# A two-helix minibinder against an Acinetobacter BLUF protein

We begin with a 64-residue minibinder whose two helices lie against a helix of our target, a BLUF domain-containing protein from Acinetobacter.

Here is the target: MLQLCYASERIESEQELLQDLSDILSVARKFNKAHQINGVLYYSHGKFFQCLEGEAEVVENLFQSICRDPRHHQVLRFQDATVERPHFSEWSMKYVHKHSEISSLFSRFGLGQFEPHALQQEQLSGFLELLYRLDENQANLASPQGYKQRGYIPYF

And here is the starting design: HETELERKIRLARRIIRRAIRLIQRSFRKSLREGGEEGAENFRADVRDITEEASEIIDDIFYGQ

A model of the two together, with the target as the first chain:
């Protein structure tokens, strides 16, 4: 299956940030469930990062629609990967406004708190590994430890 | 005349009002969808909206 990652910048609009994020997440959750797409969406400091995992034609068609979405611009697609199975859980459409581990990782890259457009291809691998770990922790939220230290982040 | 704290609280109240409106919109949509699917979509929207609103409010107090 195809693993597609991209970064983009939010376009300022008259609509409040909360409404844009809520609309994006509601539509994405329904579409991705219906088409067996797994992945994550992160937002911080006016920037988006998304990873999509699914059937190649479906993911490609979705990405073309994403490129036309007027709520963002400067879409930067990273080099694609082929994966044998999804790394993200089926319900992993996520919003991350702040997360100390993500900020720490970007700082170790010599970047600001969240600058996905500046990631080199090698750094993308490290970022994805962090995201897989955070998603795995969210999948265990039935356990009381799911909300403990190590970066509680709100998942979709 | 507005203090910094008063400004932050005013901005947070605006986010809360928006969240309530979005939840109300989701409730009406769930009634039109109906059934178990409508109920599940409403629960997911409420979870997402409340988490998003909380993050934005945190940014008002701790962020840029």
């Amino acid at each position: 299956m195809l693993q597609l990652c991209y970064a983009s910048e939010r376009i300022e609009s008259e609509q409040e940030l909360l409404q844009d994020l809520s609309d994006i997440l509601s539509v994405a959750r329904k579409f991705n469930k219906a088409h067996q797409i797994n992945g994550v969406l992160y937002y911080s400091h006016g920037k988006f990062f998304q990873c999509l995992e699914g059937e190649a034609e479906v993911v490609e068609n979705l990405f073309q629609s994403i490129c036309r979405d007027p709520r963002h611009h400067q879409v930067l697609r990273f080099q694609d990967a082929t994966v044998e199975r999804p790394h993200f859980s089926e319900w992993s459409m996520k919003y991350v406004h702040k997360h100390s581990e993500i900020s720490s990782l970007f700082s170790r890259f010599g970047l600001g708190q969240f600058e996905p457009h500046a990631l080199q291809q090698e750094q993308l691998s490290g970022f994805l590994e962090l995201l897989y770990r955070l998603d795995e922790n969210q999948a265990n939220l039935a356990s009381p430890q799911g909300y403990k230290q190590r970066g509680y982040i709100p998942y979709f | 005349h507005e203090t910094e704290l008063e400004r932050k609280i005013r901005l947070a109240r605006r986010i809360i009002r928006r969240a309530i409106r979005l939840i109300q919109r989701s409730f009406r949509k769930s009634l039109r969808e109906g059934g178990e699917e409508g109920a599940e979509n409403f629960r997911a929207d409420v979870r997402d909206i409340t988490e998003e609103a909380s993050e934005i409010i945190d940014d008002i107090f701790y962020g840029q």

Binder L22, A53 and I56 gather around target L18, part of a hydrophobic patch with L17, L21 and L25. Around them sit charge pairs, including binder R25 with target D23, and binder D45 and D48 with target R29. The far end of helix 2 reaches target Y95, H97 and K98.

All structures are computed rather than measured, as is each verdict on whether binding improves, weakens or holds. Each round is compared with the parent sequence, the best design so far.

## Round 1: A53V and Y62E

With A53V and Y62E in helix 2, predicted affinity decreases. In the parent sequence, A53 rests against target L18 and Y62 grazes target K98. The variant cannot be placed reliably on the target, so we have no new contacts to explain the loss.

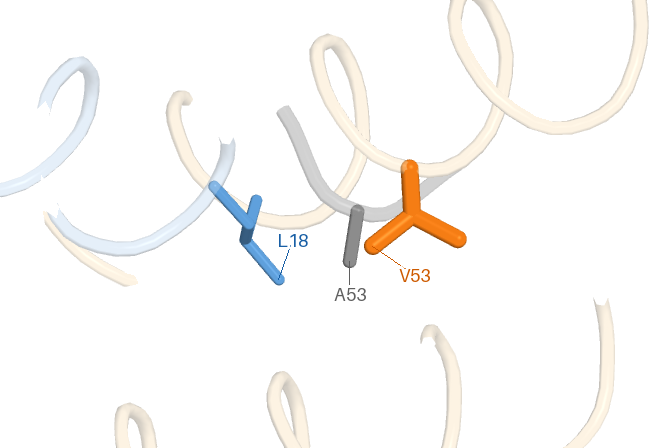
Binder A53V beside target L18, with the old side chain gray, the new one orange and the target blue. Here and below, any dashes link polar atoms that lie close in one sampled model; the text counts only contacts that most of the models share.

## Round 2: I49S and E55T

Together, I49S and E55T are expected to reduce affinity sharply. Binder I49 lightly contacts target L18 and S22, while E55 lies against target Y95 and H97. Losing hydrophobic bulk and a carboxylate could both matter, but the variant's position is too uncertain to tell.

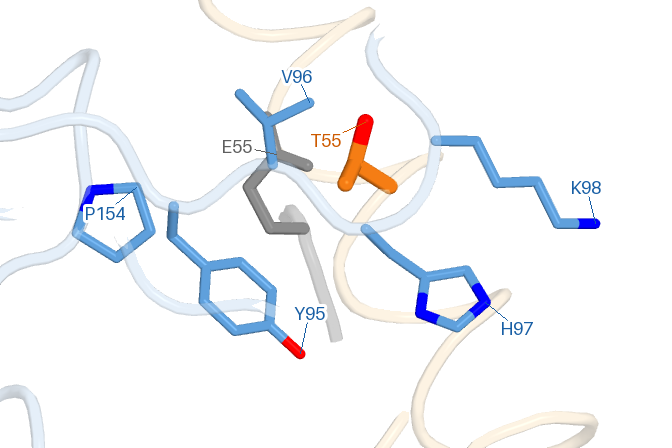
Binder E55T with target Y95, H97 and K98.

## Round 3: N41F

Next comes N41F alone, and predicted affinity decreases. The asparagine, early in helix 2, sits against target K30. An aromatic ring may suit that polar neighborhood poorly, though we have no dependable model of its contacts.

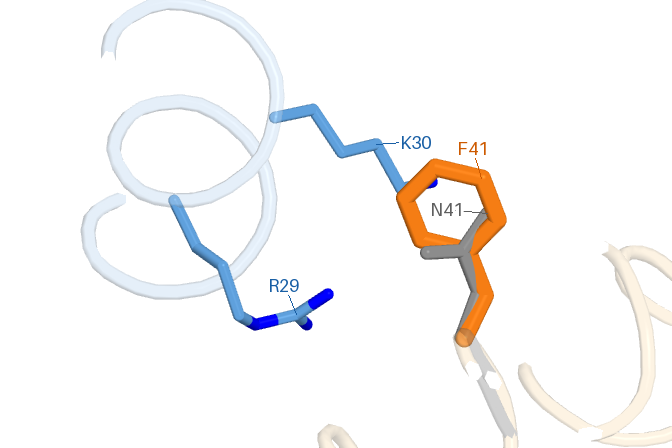
Binder N41F, overlaid on the parent's pose, with target R29 and K30.

## Round 4: E55D

The substitution E55D is expected to enhance affinity. Glutamate simply leans on target Y95 and H97, whereas aspartate hydrogen-bonds to both and to the backbone of target K98. Binder E40 also gains a salt bridge to target K33. The charge is unchanged, so the shorter side chain probably positions its carboxylate better. We carry E55D forward.

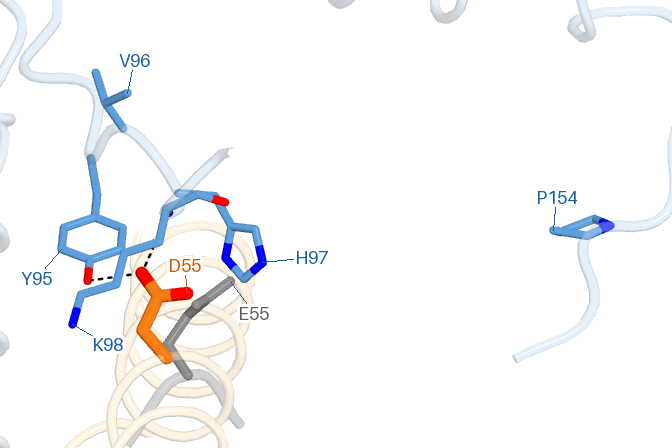
Binder E55D with target Y95, H97 and K98.

## Round 5: R18L and E52I

Predicted affinity increases with R18L and E52I. In helix 1, leucine gives up arginine's salt bridge to target E16 but stays against target E16 and L18. In helix 2, isoleucine keeps target L21 and L25, and exchanges contact with Y95 and a backbone hydrogen bond to S22 for target L18 and M93.

Elsewhere, target Y95 switches its hydrogen bond from binder D55 to D59, and D55's backbone bond and the E40 bridge disappear. Better coverage of the hydrophobic patch plausibly outweighs these losses, although we cannot divide the credit. Both substitutions join the parent sequence.

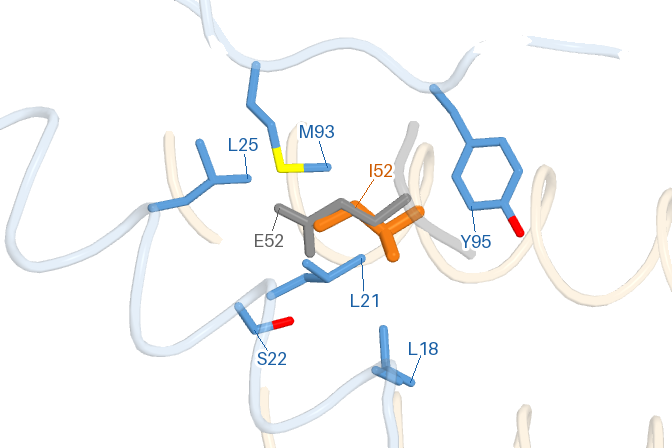
Binder E52I among target L18, L21, L25 and M93.

## Round 6: L18F and R25Y

Now we combine L18F and R25Y, and predicted affinity decreases steeply. Phenylalanine meets the same target residues as leucine, E16 and L18. Tyrosine, however, finds no lasting partner where arginine paired with target D23. That lost salt bridge is a likely cost, but the bulkier ring at 18 may contribute.

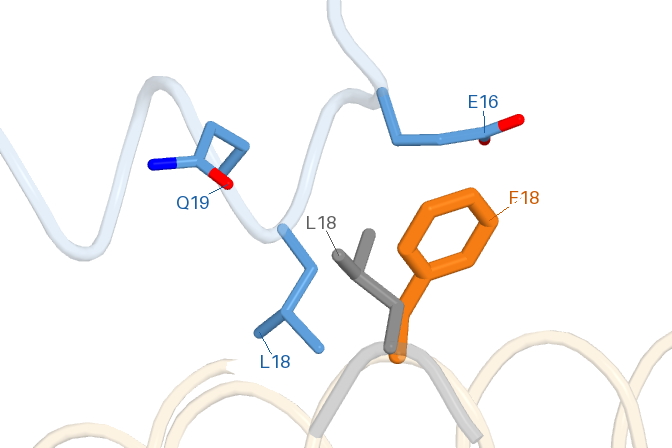
Binder L18F with target E16, L18 and Q19.

## Round 7: E51N and Q64H

The pair E51N and Q64H is expected to enhance affinity. Neither original residue engages the target consistently. Now N51 lies against target Y95 and H97, hydrogen-bonding to the histidine, while terminal H64 just brushes target H45. Target Y95 also returns to binder I52 and D55, leaving D59, and I52 loses target M93.

An amide can both donate and accept hydrogen bonds, which may suit this site, though N51 is never tested alone. We keep both substitutions.

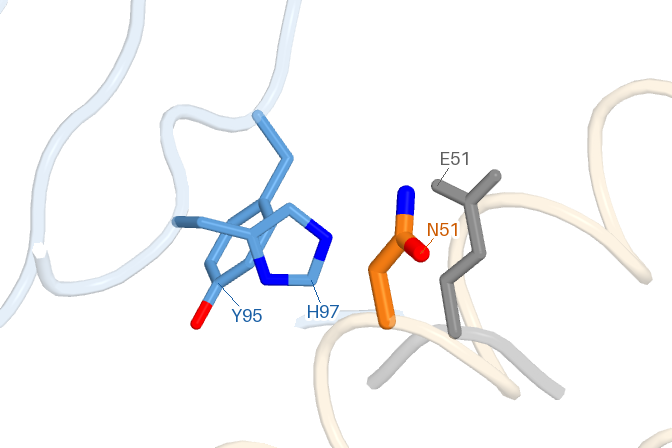
Binder E51N with target Y95 and H97.

## Round 8: A19M and K29Q

With A19M and K29Q, predicted affinity is about the same. Methionine, like alanine, only skims target L18. Glutamine loses lysine's hydrogen bond to target S26 but removes a positive charge near target K30, so the effects may cancel. The parent sequence stays.

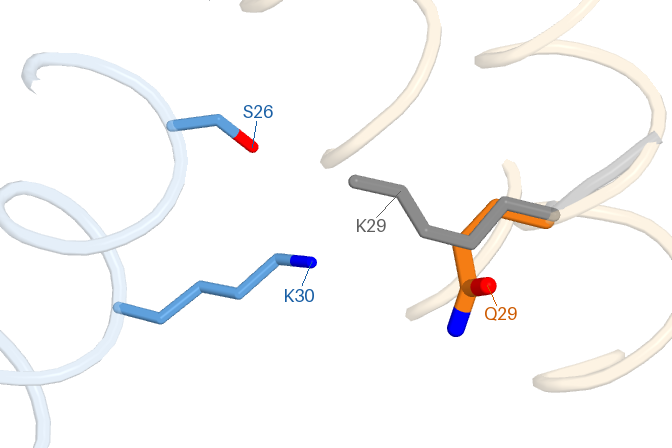
Binder K29Q with target S26 and K30.

## Round 9: K29E

Reversing the charge with K29E is expected to leave affinity essentially unchanged. You might picture glutamate pairing with target K30, but no stable contact forms, and the bond to target S26 goes. We retain lysine.

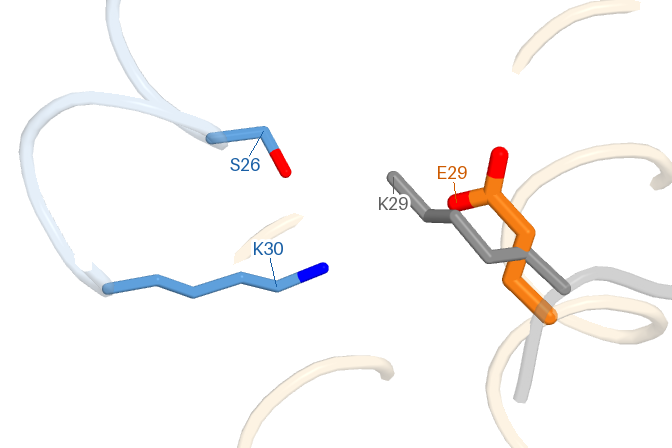
Binder K29E with target S26 and K30.

## Round 10: D45Q and A53M

Combining D45Q and A53M is expected to reduce affinity. Aspartate bonds to target S26 and forms a salt bridge with target R29; neutral glutamine offers hydrogen bonds to R29 and the target S22 backbone instead. Methionine touches target L18 less than alanine does, and binder N51 loses target H97. The missing charge pair is one plausible cause.

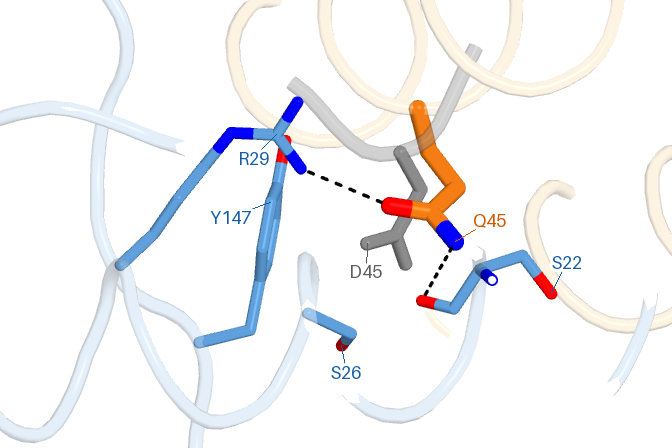
Binder D45Q with target S22, S26 and R29.

## Round 11: I15V and D48L

Predicted affinity decreases greatly with I15V and D48L. Position 15 remains at the fringe of target L18. Leucine at 48 preserves contact with target L25 but cannot form the salt bridge to target R29, and binder D45 loses its bridge too. This suggests the two aspartates work together to hold that arginine.

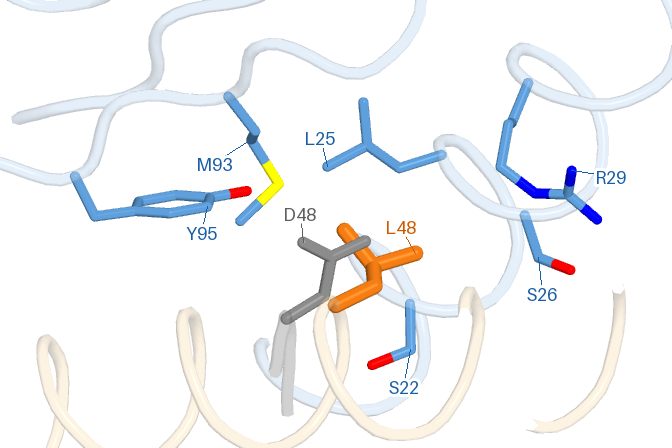
Binder D48L with target L25 and R29.

## Round 12: K29R

For K29R, predicted affinity holds roughly steady, and we keep the parent sequence. Arginine remains near the like charge of target K30 and loses the bond to target S26. Since glutamine and glutamate are also tolerated, position 29 probably just contributes little.

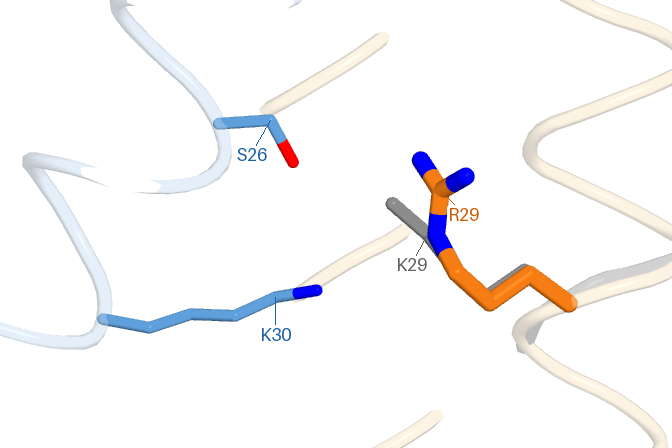
Binder K29R with target S26 and K30.

## Round 13: D48M and D59E

Together, D48M and D59E are expected to reduce affinity substantially. Methionine touches target S22 and L25 but forfeits the R29 salt bridge, and binder I52 loses target L25. Glutamate at 59 still pairs with target K98, with less close contact. Suspicion again falls on removing the charge at 48, although neither round isolates it.

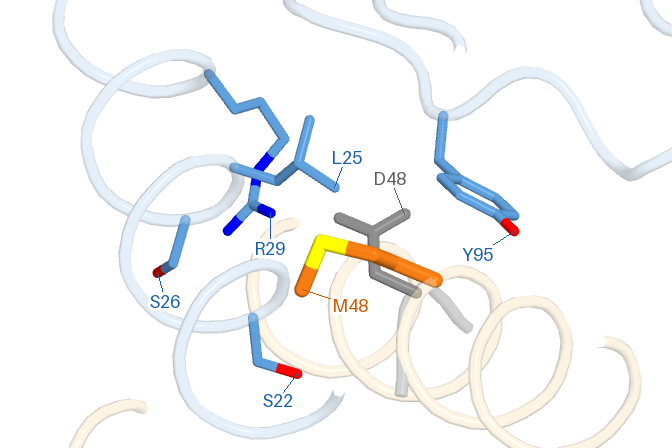
Binder D48M with target S22, L25 and R29.

## Round 14: L18F and I49L

When L18F accompanies I49L, predicted affinity decreases sharply. Yet phenylalanine adds target Q19, and leucine sits more closely against target L18 and S22 than isoleucine does. Meanwhile, binder A53 loses target L18, and N41 loses its backbone bond to target R29. The new shapes may disturb neighboring packing, but the contacts do not clearly explain so large a drop.

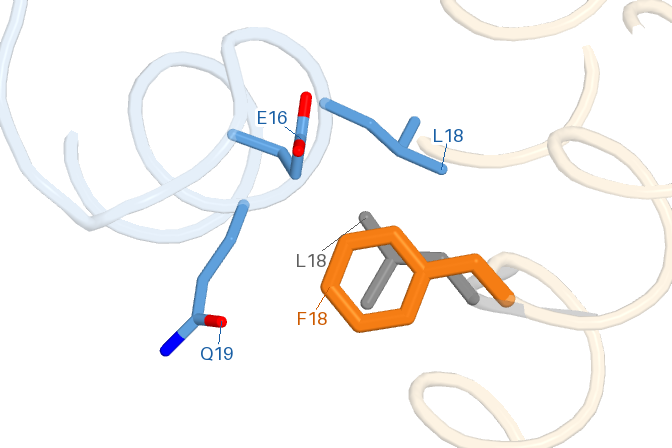
Binder L18F beside target E16, L18 and Q19.

## Round 15: E33P and D45T

The substitutions E33P and D45T are expected to reduce affinity greatly. Proline removes a salt bridge to target K30 and may distort helix 1. Threonine loses the bond to target S26 and scarcely reaches target R29. New bridges, from binder E37 to target K33 and binder R47 to target E136, apparently cannot compensate.

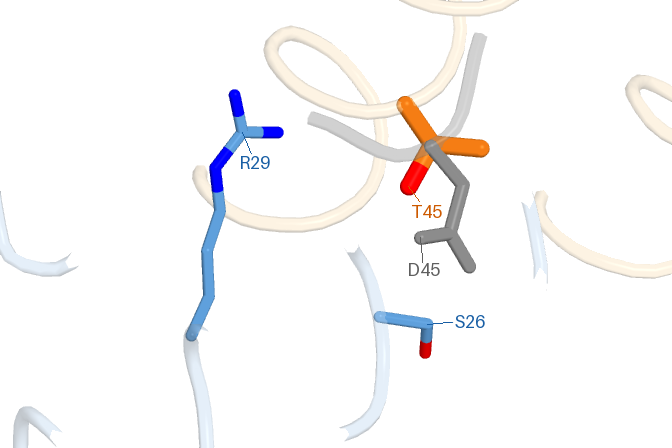
Binder D45T with target S26 and R29.

## Round 16: A53L and D59T

Predicted affinity changes little with A53L and D59T, and neither is kept. Leucine makes only glancing contact with target L18, while threonine replaces the salt bridge to target K98 with a hydrogen bond. Since leucine is tolerated here, size alone at 53 seems unlikely to explain rounds 1 and 10.

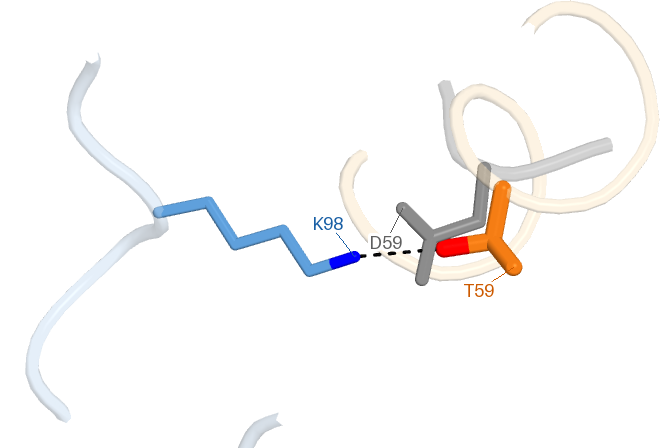
Binder D59T with target K98.

## Round 17: I49V and I56W

With I49V and I56W, predicted affinity decreases steeply. Valine retains the light contacts with target L18 and S22. Tryptophan keeps target L18 but loses L17, and binder A53 also slips off target L18. The large ring may fit poorly against these leucines, though we cannot exclude a cost from valine.

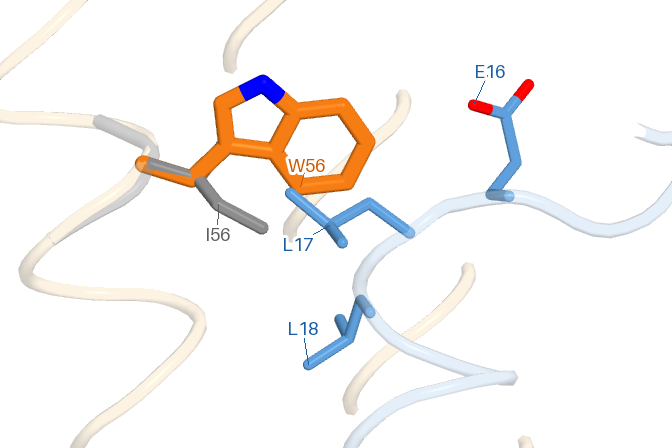
Binder I56W with target E16, L17 and L18.

## What this target wants

The best design overall comes from round 7. It carries R18L, E51N, E52I, E55D and Q64H, and its predicted affinity is far higher than that of the start.

Here is its sequence: HETELERKIRLARRIIRLAIRLIQRSFRKSLREGGEEGAENFRADVRDITNIASDIIDDIFYGH

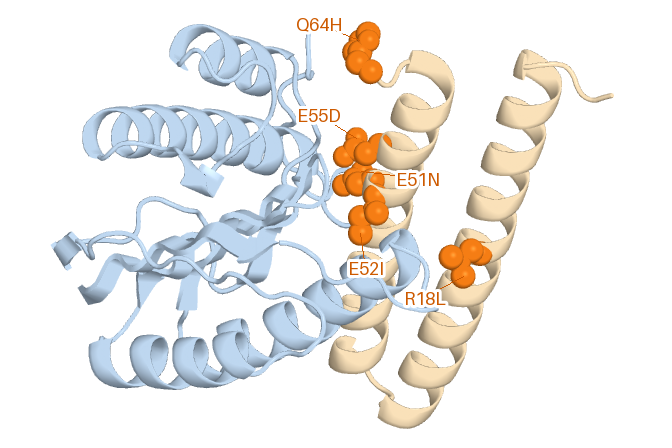
The final complex, with the target pale blue, the binder pale orange and side chains that differ from the start as orange spheres.

The predictions favor an aliphatic center over the target's leucine patch: leucine at binder positions 18 and 22, and isoleucine at 52 and 56. Beside target Y95, H97 and K98, they favor short polar side chains, most clearly binder D55 and probably N51. Around the center, they favor complementary charges, with binder D45 and D48 facing target R29, R25 facing target D23, and perhaps E33 facing target K30. Binder position 29 is permissive, and 59 appears able to use a neutral hydrogen-bonding residue.

The predictions argue against neutralizing binder positions 45 or 48, placing aromatic rings at 18, 25, 41 or 56, replacing I49, or putting proline at 33. Apart from N41F, those warnings come from paired substitutions, so treat each as an inference.